User: What surface of the target does this nanobody cover?

Expert: The target is an IrrE N-terminal-like domain-containing protein from Nocardioides. The nanobody covers a patch of helices and adjoining loops, rich in acidic side chains. All structures and binding outcomes here come from computation, not measurement.

User: The target sequence is: MVSRWNPWRAVARRPDVTVVFDDPGEGNVGILDLRTRTITLCPTLLQDERRSTLTHELVHLERGSPCAPGDWEEREVARIAAGRIIPLPALVEAVKWSDHLEEQALELWVDEDTVRVRLRHLTDRERAELSQARAARDGLETSDGPTLAP

The starting nanobody is: QVQLQQSGGGLVQAGGSLRLSCAASGRSSYSYSTGWFRQAPGKEREFVGGIRSRGSSATYADSVRGRFTISRDDAKATVYLQMNSLKPEDTAVYYCATIRISSSSVGRRRSHIWGQGTQVTVSS

Structure prediction before any mutation:
Amino acid sequence: MVSRWNPWRAVARRPDVTVVFDDPGEGNVGILDLRTRTITLCPTLLQDERRSTLTHELVHLERGSPCAPGDWEEREVARIAAGRIIPLPALVEAVKWSDHLEEQALELWVDEDTVRVRLRHLTDRERAELSQARAARDGLETSDGPTLAP
Amino acid sequence: QVQLQQSGGGLVQAGGSLRLSCAASGRSSYSYSTGWFRQAPGKEREFVGGIRSRGSSATYADSVRGRFTISRDDAKATVYLQMNSLKPEDTAVYYCATIRISSSSVGRRRSHIWGQGTQVTVSS
Repeated sequence: MVSRWNPWRAVARRPDVTVVFDDPGEGNVGILDLRTRTITLCPTLLQDERRSTLTHELVHLERGSPCAPGDWEEREVARIAAGRIIPLPALVEAVKWSDHLEEQALELWVDEDTVRVRLRHLTDRERAELSQARAARDGLETSDGPTLAP
Repeated sequence: QVQLQQSGGGLVQAGGSLRLSCAASGRSSYSYSTGWFRQAPGKEREFVGGIRSRGSSATYADSVRGRFTISRDDAKATVYLQMNSLKPEDTAVYYCATIRISSSSVGRRRSHIWGQGTQVTVSS
């Protein structure tokens, strides 16, 4: 795990924000009440899921967007949240160790959906860096070896 | 699709122990958190505890903390609930369930795939 940003530290610096553990309703895993500045997290979430969900709700708070906005705002929040909790250097390391989403999520200490969102929204520059990291990993495995003899 | 098969359970005297099993079949890549829930007669289903899809970190409801332990065997794709120091209040149908979280246009939502349920009866 190489992530440096921590949503619990971020929320601790916001004394105006309350986090409660309760059923957010409607199958949601978290919800923000922007009026009361209260983040509700589902109590059945495990730690990596809590980290991911809290980050998502903090991005809603920062953007002033309620948790049931339109299609575009929810996608934008998800993109920003995934990028925040998974910086590019951490993502590069996770990809170098495994191509399996489950193993990447474990290394990054986030849920698998957050990794999926991060990978779906790579910039061209980020995509190039991941490709270079994979090639370097694969080149090391195949230097002088017969494994890449097609 | 993932399917959950439960086993274990039965009748036990207060103070006794039982181990429940929840075996997953289907996809070999297991990407879900697994939770244990219980429902006593006339009551709503309640969360007992859960464990991540990988690793050993687990979370427990206050009513069972220190008495119940959740573990997993990745080779068998099986999650266990070890119940010790059982009390008559623990009598319930116990369910395991996957917890799947997905991002969508309406937010982050969860869904469950449920096991069939296992009766646990603790006699006083």

Numbering runs sequentially along each chain, not by an antibody scheme. The first candidate has leucine in place of Gly50 and valine in place of Arg108. In CDR2, Gly50 grazes target Leu46. In CDR3, Arg108 pairs backbones with target Val29, packs against Ser52 and His56, hydrogen-bonds to Thr53, and forms salt bridges with Asp111 and Asp113. Is this an improvement or a regression in predicted binding?

Expert: A large regression, with no reliable pose. Valine cannot supply arginine's charge or reach, and leucine may crowd the interface, so either could be responsible. The start remains the running best.

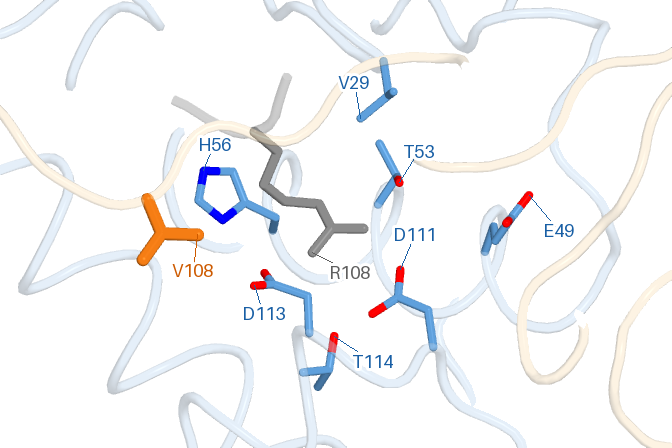
Valine in place of Arg108, overlaid on the earlier pose near target Thr53, Asp111 and Asp113, with the old side chain gray, the new one orange and target residues blue. Here and below, any dashes link polar atoms that lie close in one sampled model; the text goes by what most predictions agree on, which may be fewer bonds.

User: Next are serine in place of Val106 and lysine in place of Arg109, both in CDR3. Val106 brushes target Asn28 and Glu74. Arg109 lies against target Gly27 and Asn28, hydrogen-bonding to Asn28 and the Glu26 backbone. Is this variant predicted to bind worse?

Expert: No, it is about equivalent, and is not kept. Lys109 makes both hydrogen bonds and Ser106 still brushes target Asn28, which suggests lysine can do arginine's job here.

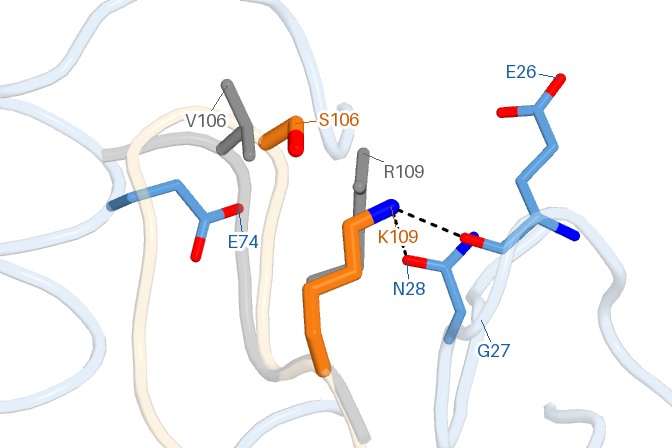
Lysine in place of Arg109 and serine in place of Val106, near target Glu26, Gly27, Asn28 and Glu74.

User: Tell me what leucine in place of Tyr30 and serine in place of Gly107 do to affinity. Tyr30, in CDR1, lightly touches target Glu102 and Glu112, while Gly107, in CDR3, grazes target Glu74.

Expert: They lower predicted affinity sharply, leaving no dependable pose, and are dropped. Such faint contacts don't explain it. Glycine may permit a backbone bend that CDR3 needs, but the mutations aren't separated.

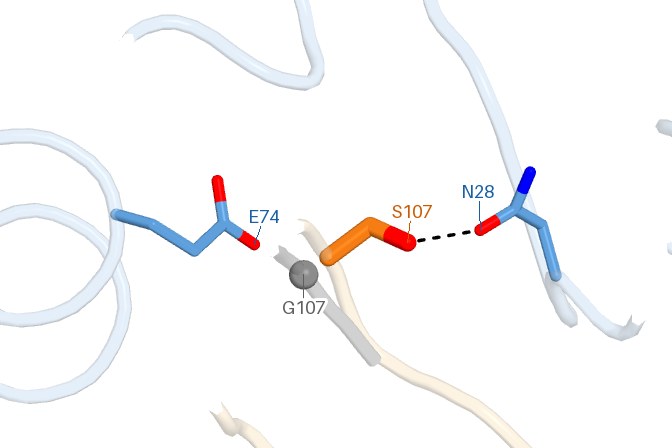
Serine in place of Gly107, near target Asn28 and Glu74.

User: Is the binder improved by valine in place of Gly50, leucine in place of Arg108 and lysine in place of Arg109? The originals meet, respectively, target Leu46, the pocket around Asp111, and the loop from Glu26 to Asn28.

Expert: It appears not; predicted binding worsens greatly, with no trustworthy pose. Lys109 is tolerated in an earlier candidate, so suspicion falls on added bulk at 50 or an uncharged side chain at 108, facing the target's aspartates.

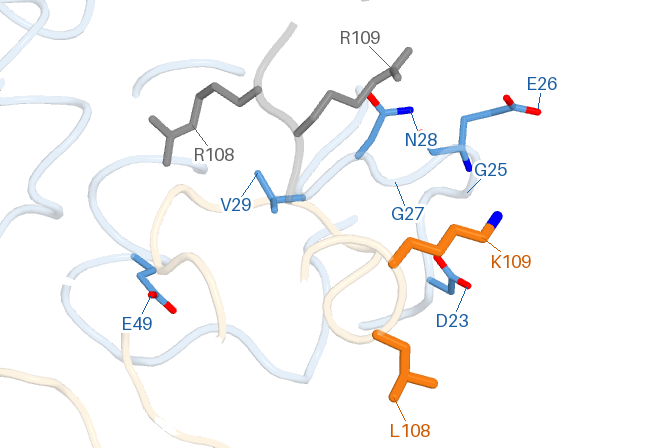
Leucine in place of Arg108 and lysine in place of Arg109, overlaid on the earlier pose near target Glu26, Asn28 and Val29.

User: Would leucine in place of Ile101, proline in place of Gly107 and lysine in place of Arg109 make it better? Ile101, in CDR3, packs against target Val29 and Glu49. The other two contact target Glu74 and the Glu26 loop.

Expert: Probably not; it looks far worse in the prediction, and no pose is convincing. Proline restricts the backbone, which fits the idea that 107 needs flexibility, though leucine's different branching could also matter.

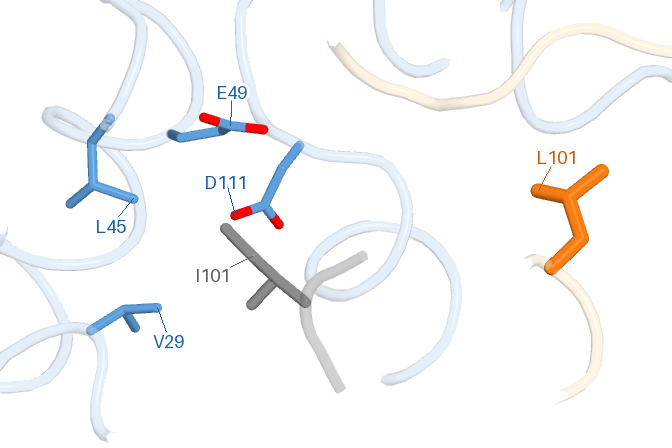
Leucine in place of Ile101, overlaid on the earlier pose near target Val29, Leu45 and Glu49.

User: Consider threonine in place of Ser31, a CDR1 residue that skims target Glu102 and Glu112, and leucine in place of Arg52, a CDR2 residue resting on target Leu46 and Asp48. Improvement or regression?

Expert: Neither; predicted binding is on par, so the start stays the running best. Thr31 keeps the light contacts. Leu52 holds target Leu46 but loses Asp48, and binder Arg109 loses its hydrogen bond to target Asn28. Nonpolar packing may be enough at 52 in this design.

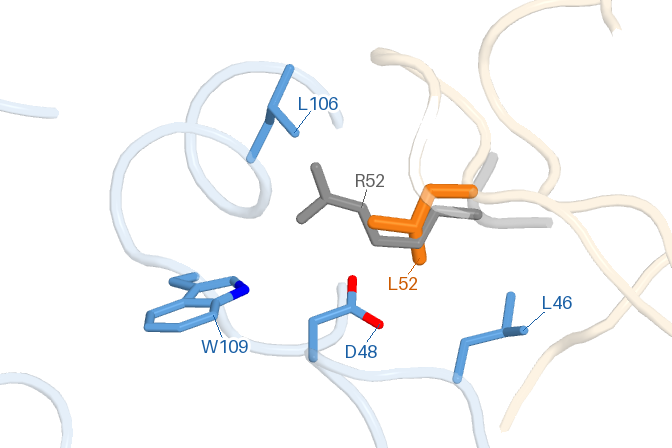
Leucine in place of Arg52, near target Leu46, Asp48, Leu106 and Trp109.

User: Now take leucine in place of Ser57 and threonine in place of Ala58. Neither original CDR2 residue touches the target consistently. Is this worse than the running best?

Expert: No, it is predicted to be better, and becomes the running best. Leu57 packs against target Trp109, while Thr58 grazes target Leu46 and binder Thr59 now packs on it. The pair probably helps by covering exposed hydrophobic surface.

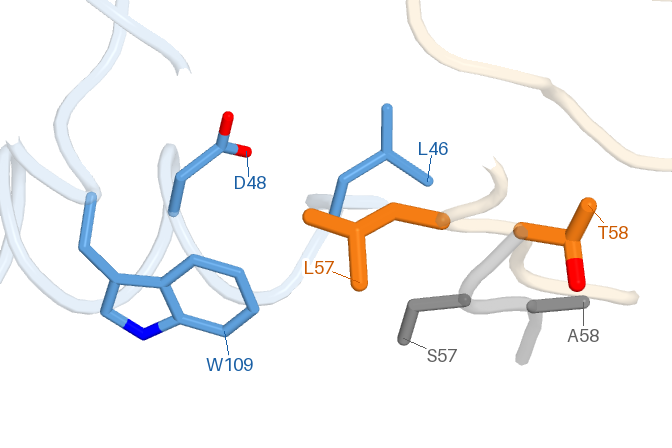
Leucine in place of Ser57 and threonine in place of Ala58, near target Leu46, Asp48 and Trp109.

User: What happens to affinity with serine in place of Val106, lysine in place of Arg109 and glutamine in place of Arg110? Val106 now packs on target Pro69, and Arg109 has a salt bridge with target Glu26. Arg110, also in CDR3, pairs backbones with target Gly27, packs on Val29 and hydrogen-bonds to Thr44.

Expert: Predicted affinity rises, and all three are carried forward. Gln110 preserves those contacts, Lys109 hydrogen-bonds to target Asn28 and the Glu26 backbone, and Ser106 brushes Asn28. Binder Ser31 and Ser33 gain hydrogen bonds to target Glu112 and Glu49, while binder Arg52 and Ser53 lose their bonds to Glu112. Position 110 seems to need hydrogen bonding more than charge. The other two mutations are neutral on the starting design, which hints at glutamine without isolating it.

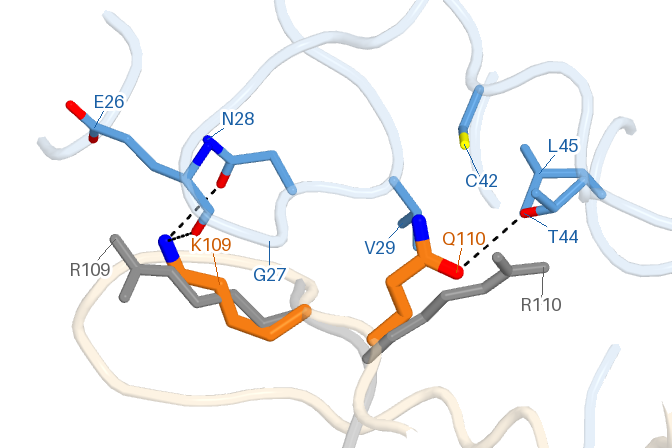
Glutamine in place of Arg110 and lysine in place of Arg109, near target Glu26, Gly27, Val29 and Thr44.

User: Is this binder improved by arginine in place of Thr58, isoleucine in place of Gly107 and alanine in place of Arg108? Thr58 and Gly107 skim target Leu46 and Glu74, and Arg108 bridges target Asp111 and Asp113.

Expert: It appears not; modelled binding is far worse, without a credible pose. Alanine would leave the acidic pocket unfilled, though either of the other mutations could add to the loss.

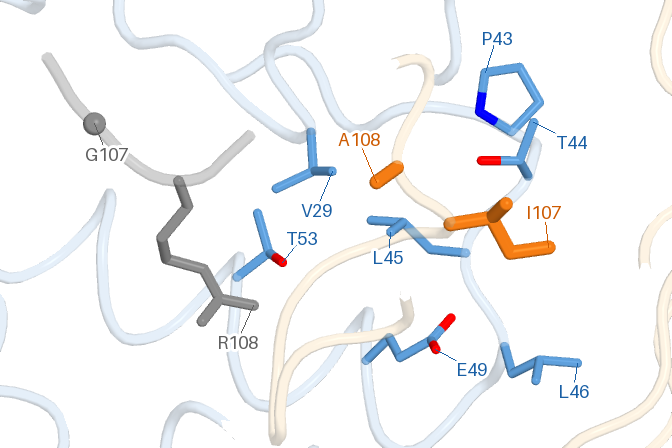
Alanine in place of Arg108 and isoleucine in place of Gly107, overlaid on the earlier pose near target Val29, Glu49 and Thr53.

User: Would isoleucine in place of Ser28, glycine in place of Tyr30 and isoleucine in place of Thr34 make it better? None of these CDR1 residues currently has a lasting target contact.

Expert: Probably, yes; predicted binding improves, giving a new running best. Neither isoleucine makes a steady contact, and Gly30 only skims target Glu102 and Glu112. However, binder Ser31 gains a backbone hydrogen bond to target Glu112, and binder Ile99 packs on target Thr44. The benefit may be indirect, through loop shape.

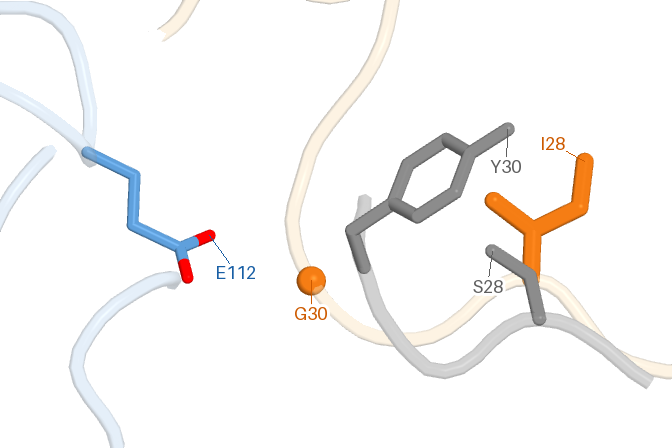
Glycine in place of Tyr30 and isoleucine in place of Ser28, near target Glu112, with the old binder overlaid on the new pose.

User: Next come isoleucine in place of Leu57, valine in place of Ile101 and threonine in place of Ser104. Leu57 now packs on target Leu46 and Asp48, Ile101 on target Val29 and Glu49, and Ser104 grazes target Glu74. Improvement or regression?

Expert: A predicted regression, so none is kept. Val101 and Thr104 retain the same partners, but Ile57 makes only glancing contacts, and binder Ile99 loses target Thr44. Looser packing is a plausible cause: isoleucine branches closer to the backbone than leucine, and valine is shorter than isoleucine.

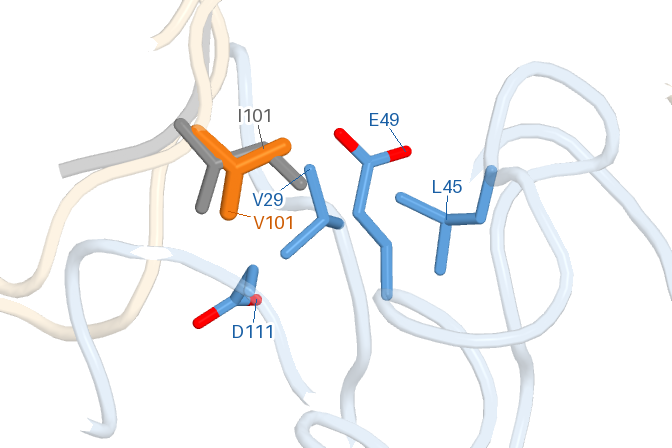
Valine in place of Ile101, near target Val29, Leu45 and Glu49.

User: Is binding worse with asparagine in place of Ile101, which rests on target Val29 and Glu49, and phenylalanine in place of Arg108, which pairs with target Asp111 and Asp113?

Expert: Yes, it is predicted to be much worse, and no pose is reliable. The pair probably mismatches both sites, putting a polar amide against a nonpolar valine and an uncharged ring among acids.

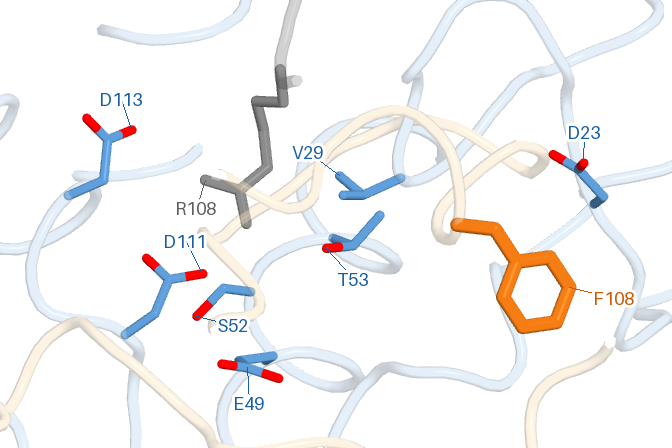
Phenylalanine in place of Arg108, overlaid on the earlier pose near target Thr53, Asp111 and Asp113.

User: Tell me what leucine in place of Arg52, threonine in place of Ile101 and tryptophan in place of Arg108 do to affinity. Arg52 now packs on target Leu46 and has salt bridges with Asp48 and Glu49. Ile101 and Arg108 sit as before.

Expert: They lower predicted affinity greatly, and the nanobody docks differently. Trp108 hydrogen-bonds to the backbone of target Glu26 and Gly27, Leu52 moves to target Val29, and Thr101 only brushes target Val29, Asp111 and Asp113. Losing both arginines' salt bridges may undo the original pose. The running best stands.

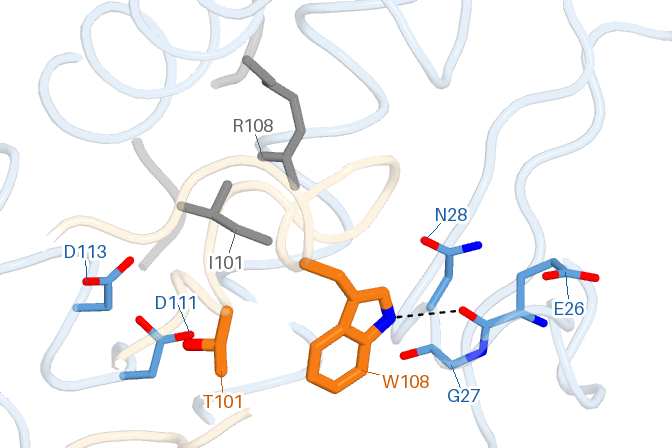
Tryptophan in place of Arg108 and threonine in place of Ile101, near target Glu26, Gly27, Asp111 and Asp113, with the old binder overlaid on the new pose.

User: Is the binder improved by tryptophan in place of Ser53 and valine in place of Ser103? Ser53, in CDR2, has no regular target contact. Ser103, in CDR3, hydrogen-bonds to target Asp113 through both backbone and side chain.

Expert: It appears so; predicted binding improves, and both join the running best. Val103 keeps the backbone bond and packs against target Asp113 and Val117, while Trp53 makes no steady contact. Binder Ser29 gains a hydrogen bond to target Glu112 as binder Ser31 loses its backbone one. Nonpolar packing may outweigh the lost hydroxyl, though tryptophan could help indirectly.

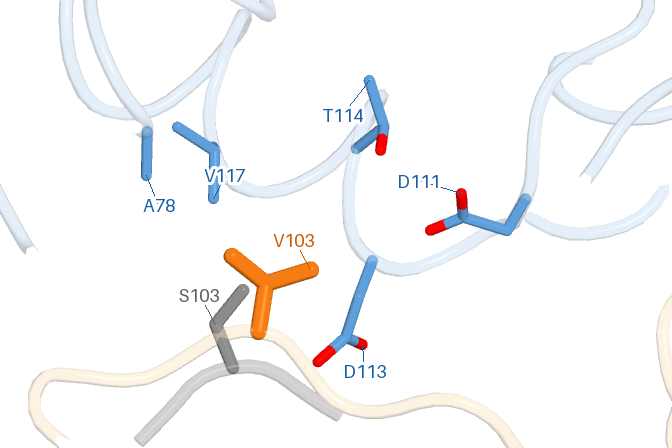
Valine in place of Ser103, near target Ala78, Asp113, Thr114 and Val117.

User: Would phenylalanine in place of Gly50 and asparagine in place of Arg52 make it better? Both originals touch target Leu46, and Arg52 also bridges target Asp48 and Glu49.

Expert: Probably not; predicted binding is far worse, with no dependable pose. A ring may not fit where glycine sits, and asparagine offers neither arginine's charge nor leucine's nonpolar packing.

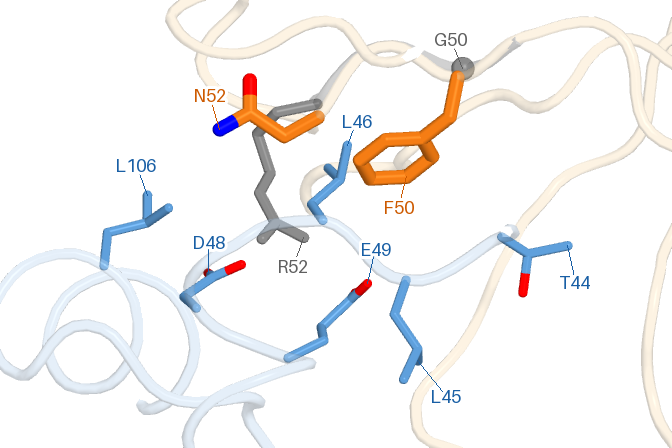
Asparagine in place of Arg52 and phenylalanine in place of Gly50, overlaid on the earlier pose near target Leu46, Asp48 and Glu49.

User: Consider phenylalanine in place of Arg52, with those same contacts, and lysine in place of Arg108, which now hydrogen-bonds to target Thr53 and Thr114 and has a salt bridge with Asp111. Improvement or regression?

Expert: A large predicted regression, with a shifted pose. Phe52 keeps target Leu46 but loses both salt bridges. Lys108 keeps target Asp111 but loses the threonine hydrogen bonds, and binder Ser29 and Ser31 let go of target Glu112. Charge alone may not replace arginine's broad hydrogen-bonding head, although Phe52 could share the blame.

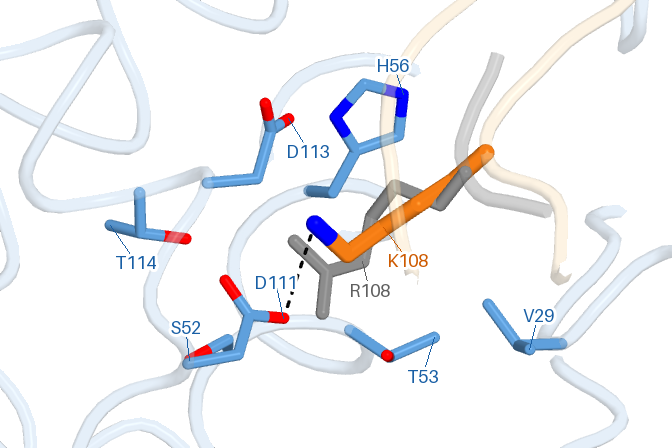
Lysine in place of Arg108, near target Val29, Thr53, His56, Asp111 and Thr114.

User: Which design is best overall?

Expert: The candidate that adds Trp53 and Val103. It also carries Ile28, Gly30, Ile34, Leu57, Thr58, Ser106, Lys109 and Gln110, and is predicted to bind far better than the start, with a confident interface.

Its sequence is: QVQLQQSGGGLVQAGGSLRLSCAASGRISGSYSIGWFRQAPGKEREFVGGIRWRGSLTTYADSVRGRFTISRDDAKATVYLQMNSLKPEDTAVYYCATIRISVSSSGRKQSHIWGQGTQVTVSS

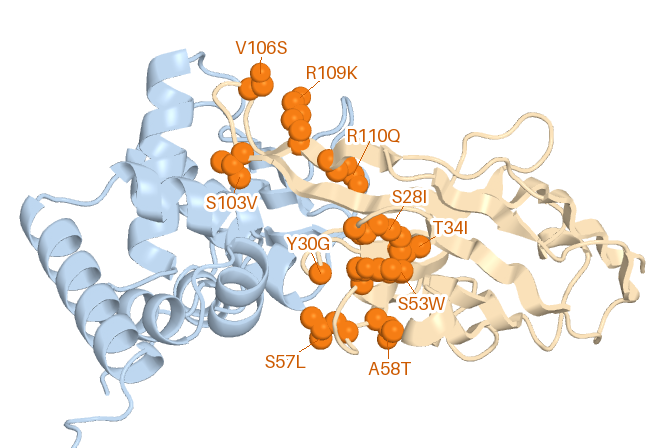
The whole final complex, with the target pale blue, the binder pale orange and side chains that differ from the start as orange spheres.

User: What does this target want from a binder?

Expert: The predictions favor arginine at binder 108, reaching target Asp111, Thr53 and Thr114, with backbone bonds from 108 and 110 to target Val29 and Gly27. Lysine suits 109 and glutamine suits 110, both hydrogen-bond donors. They favor nonpolar packing from binder Leu57 on target Leu46, Ile101 on target Val29 and Leu45, and Val103 on target Val117. Around the edge, binder Arg27, Arg52 and Arg54 meet target acids, and small hydroxyl side chains at 29 and 31 bond to target Glu112.

They argue against replacing binder Arg108, Gly50 or Gly107: every candidate that does so is predicted to bind far worse. Those changing Ile101 also fall behind. Since mutations always come in groups, these warnings are inferences about the individual positions.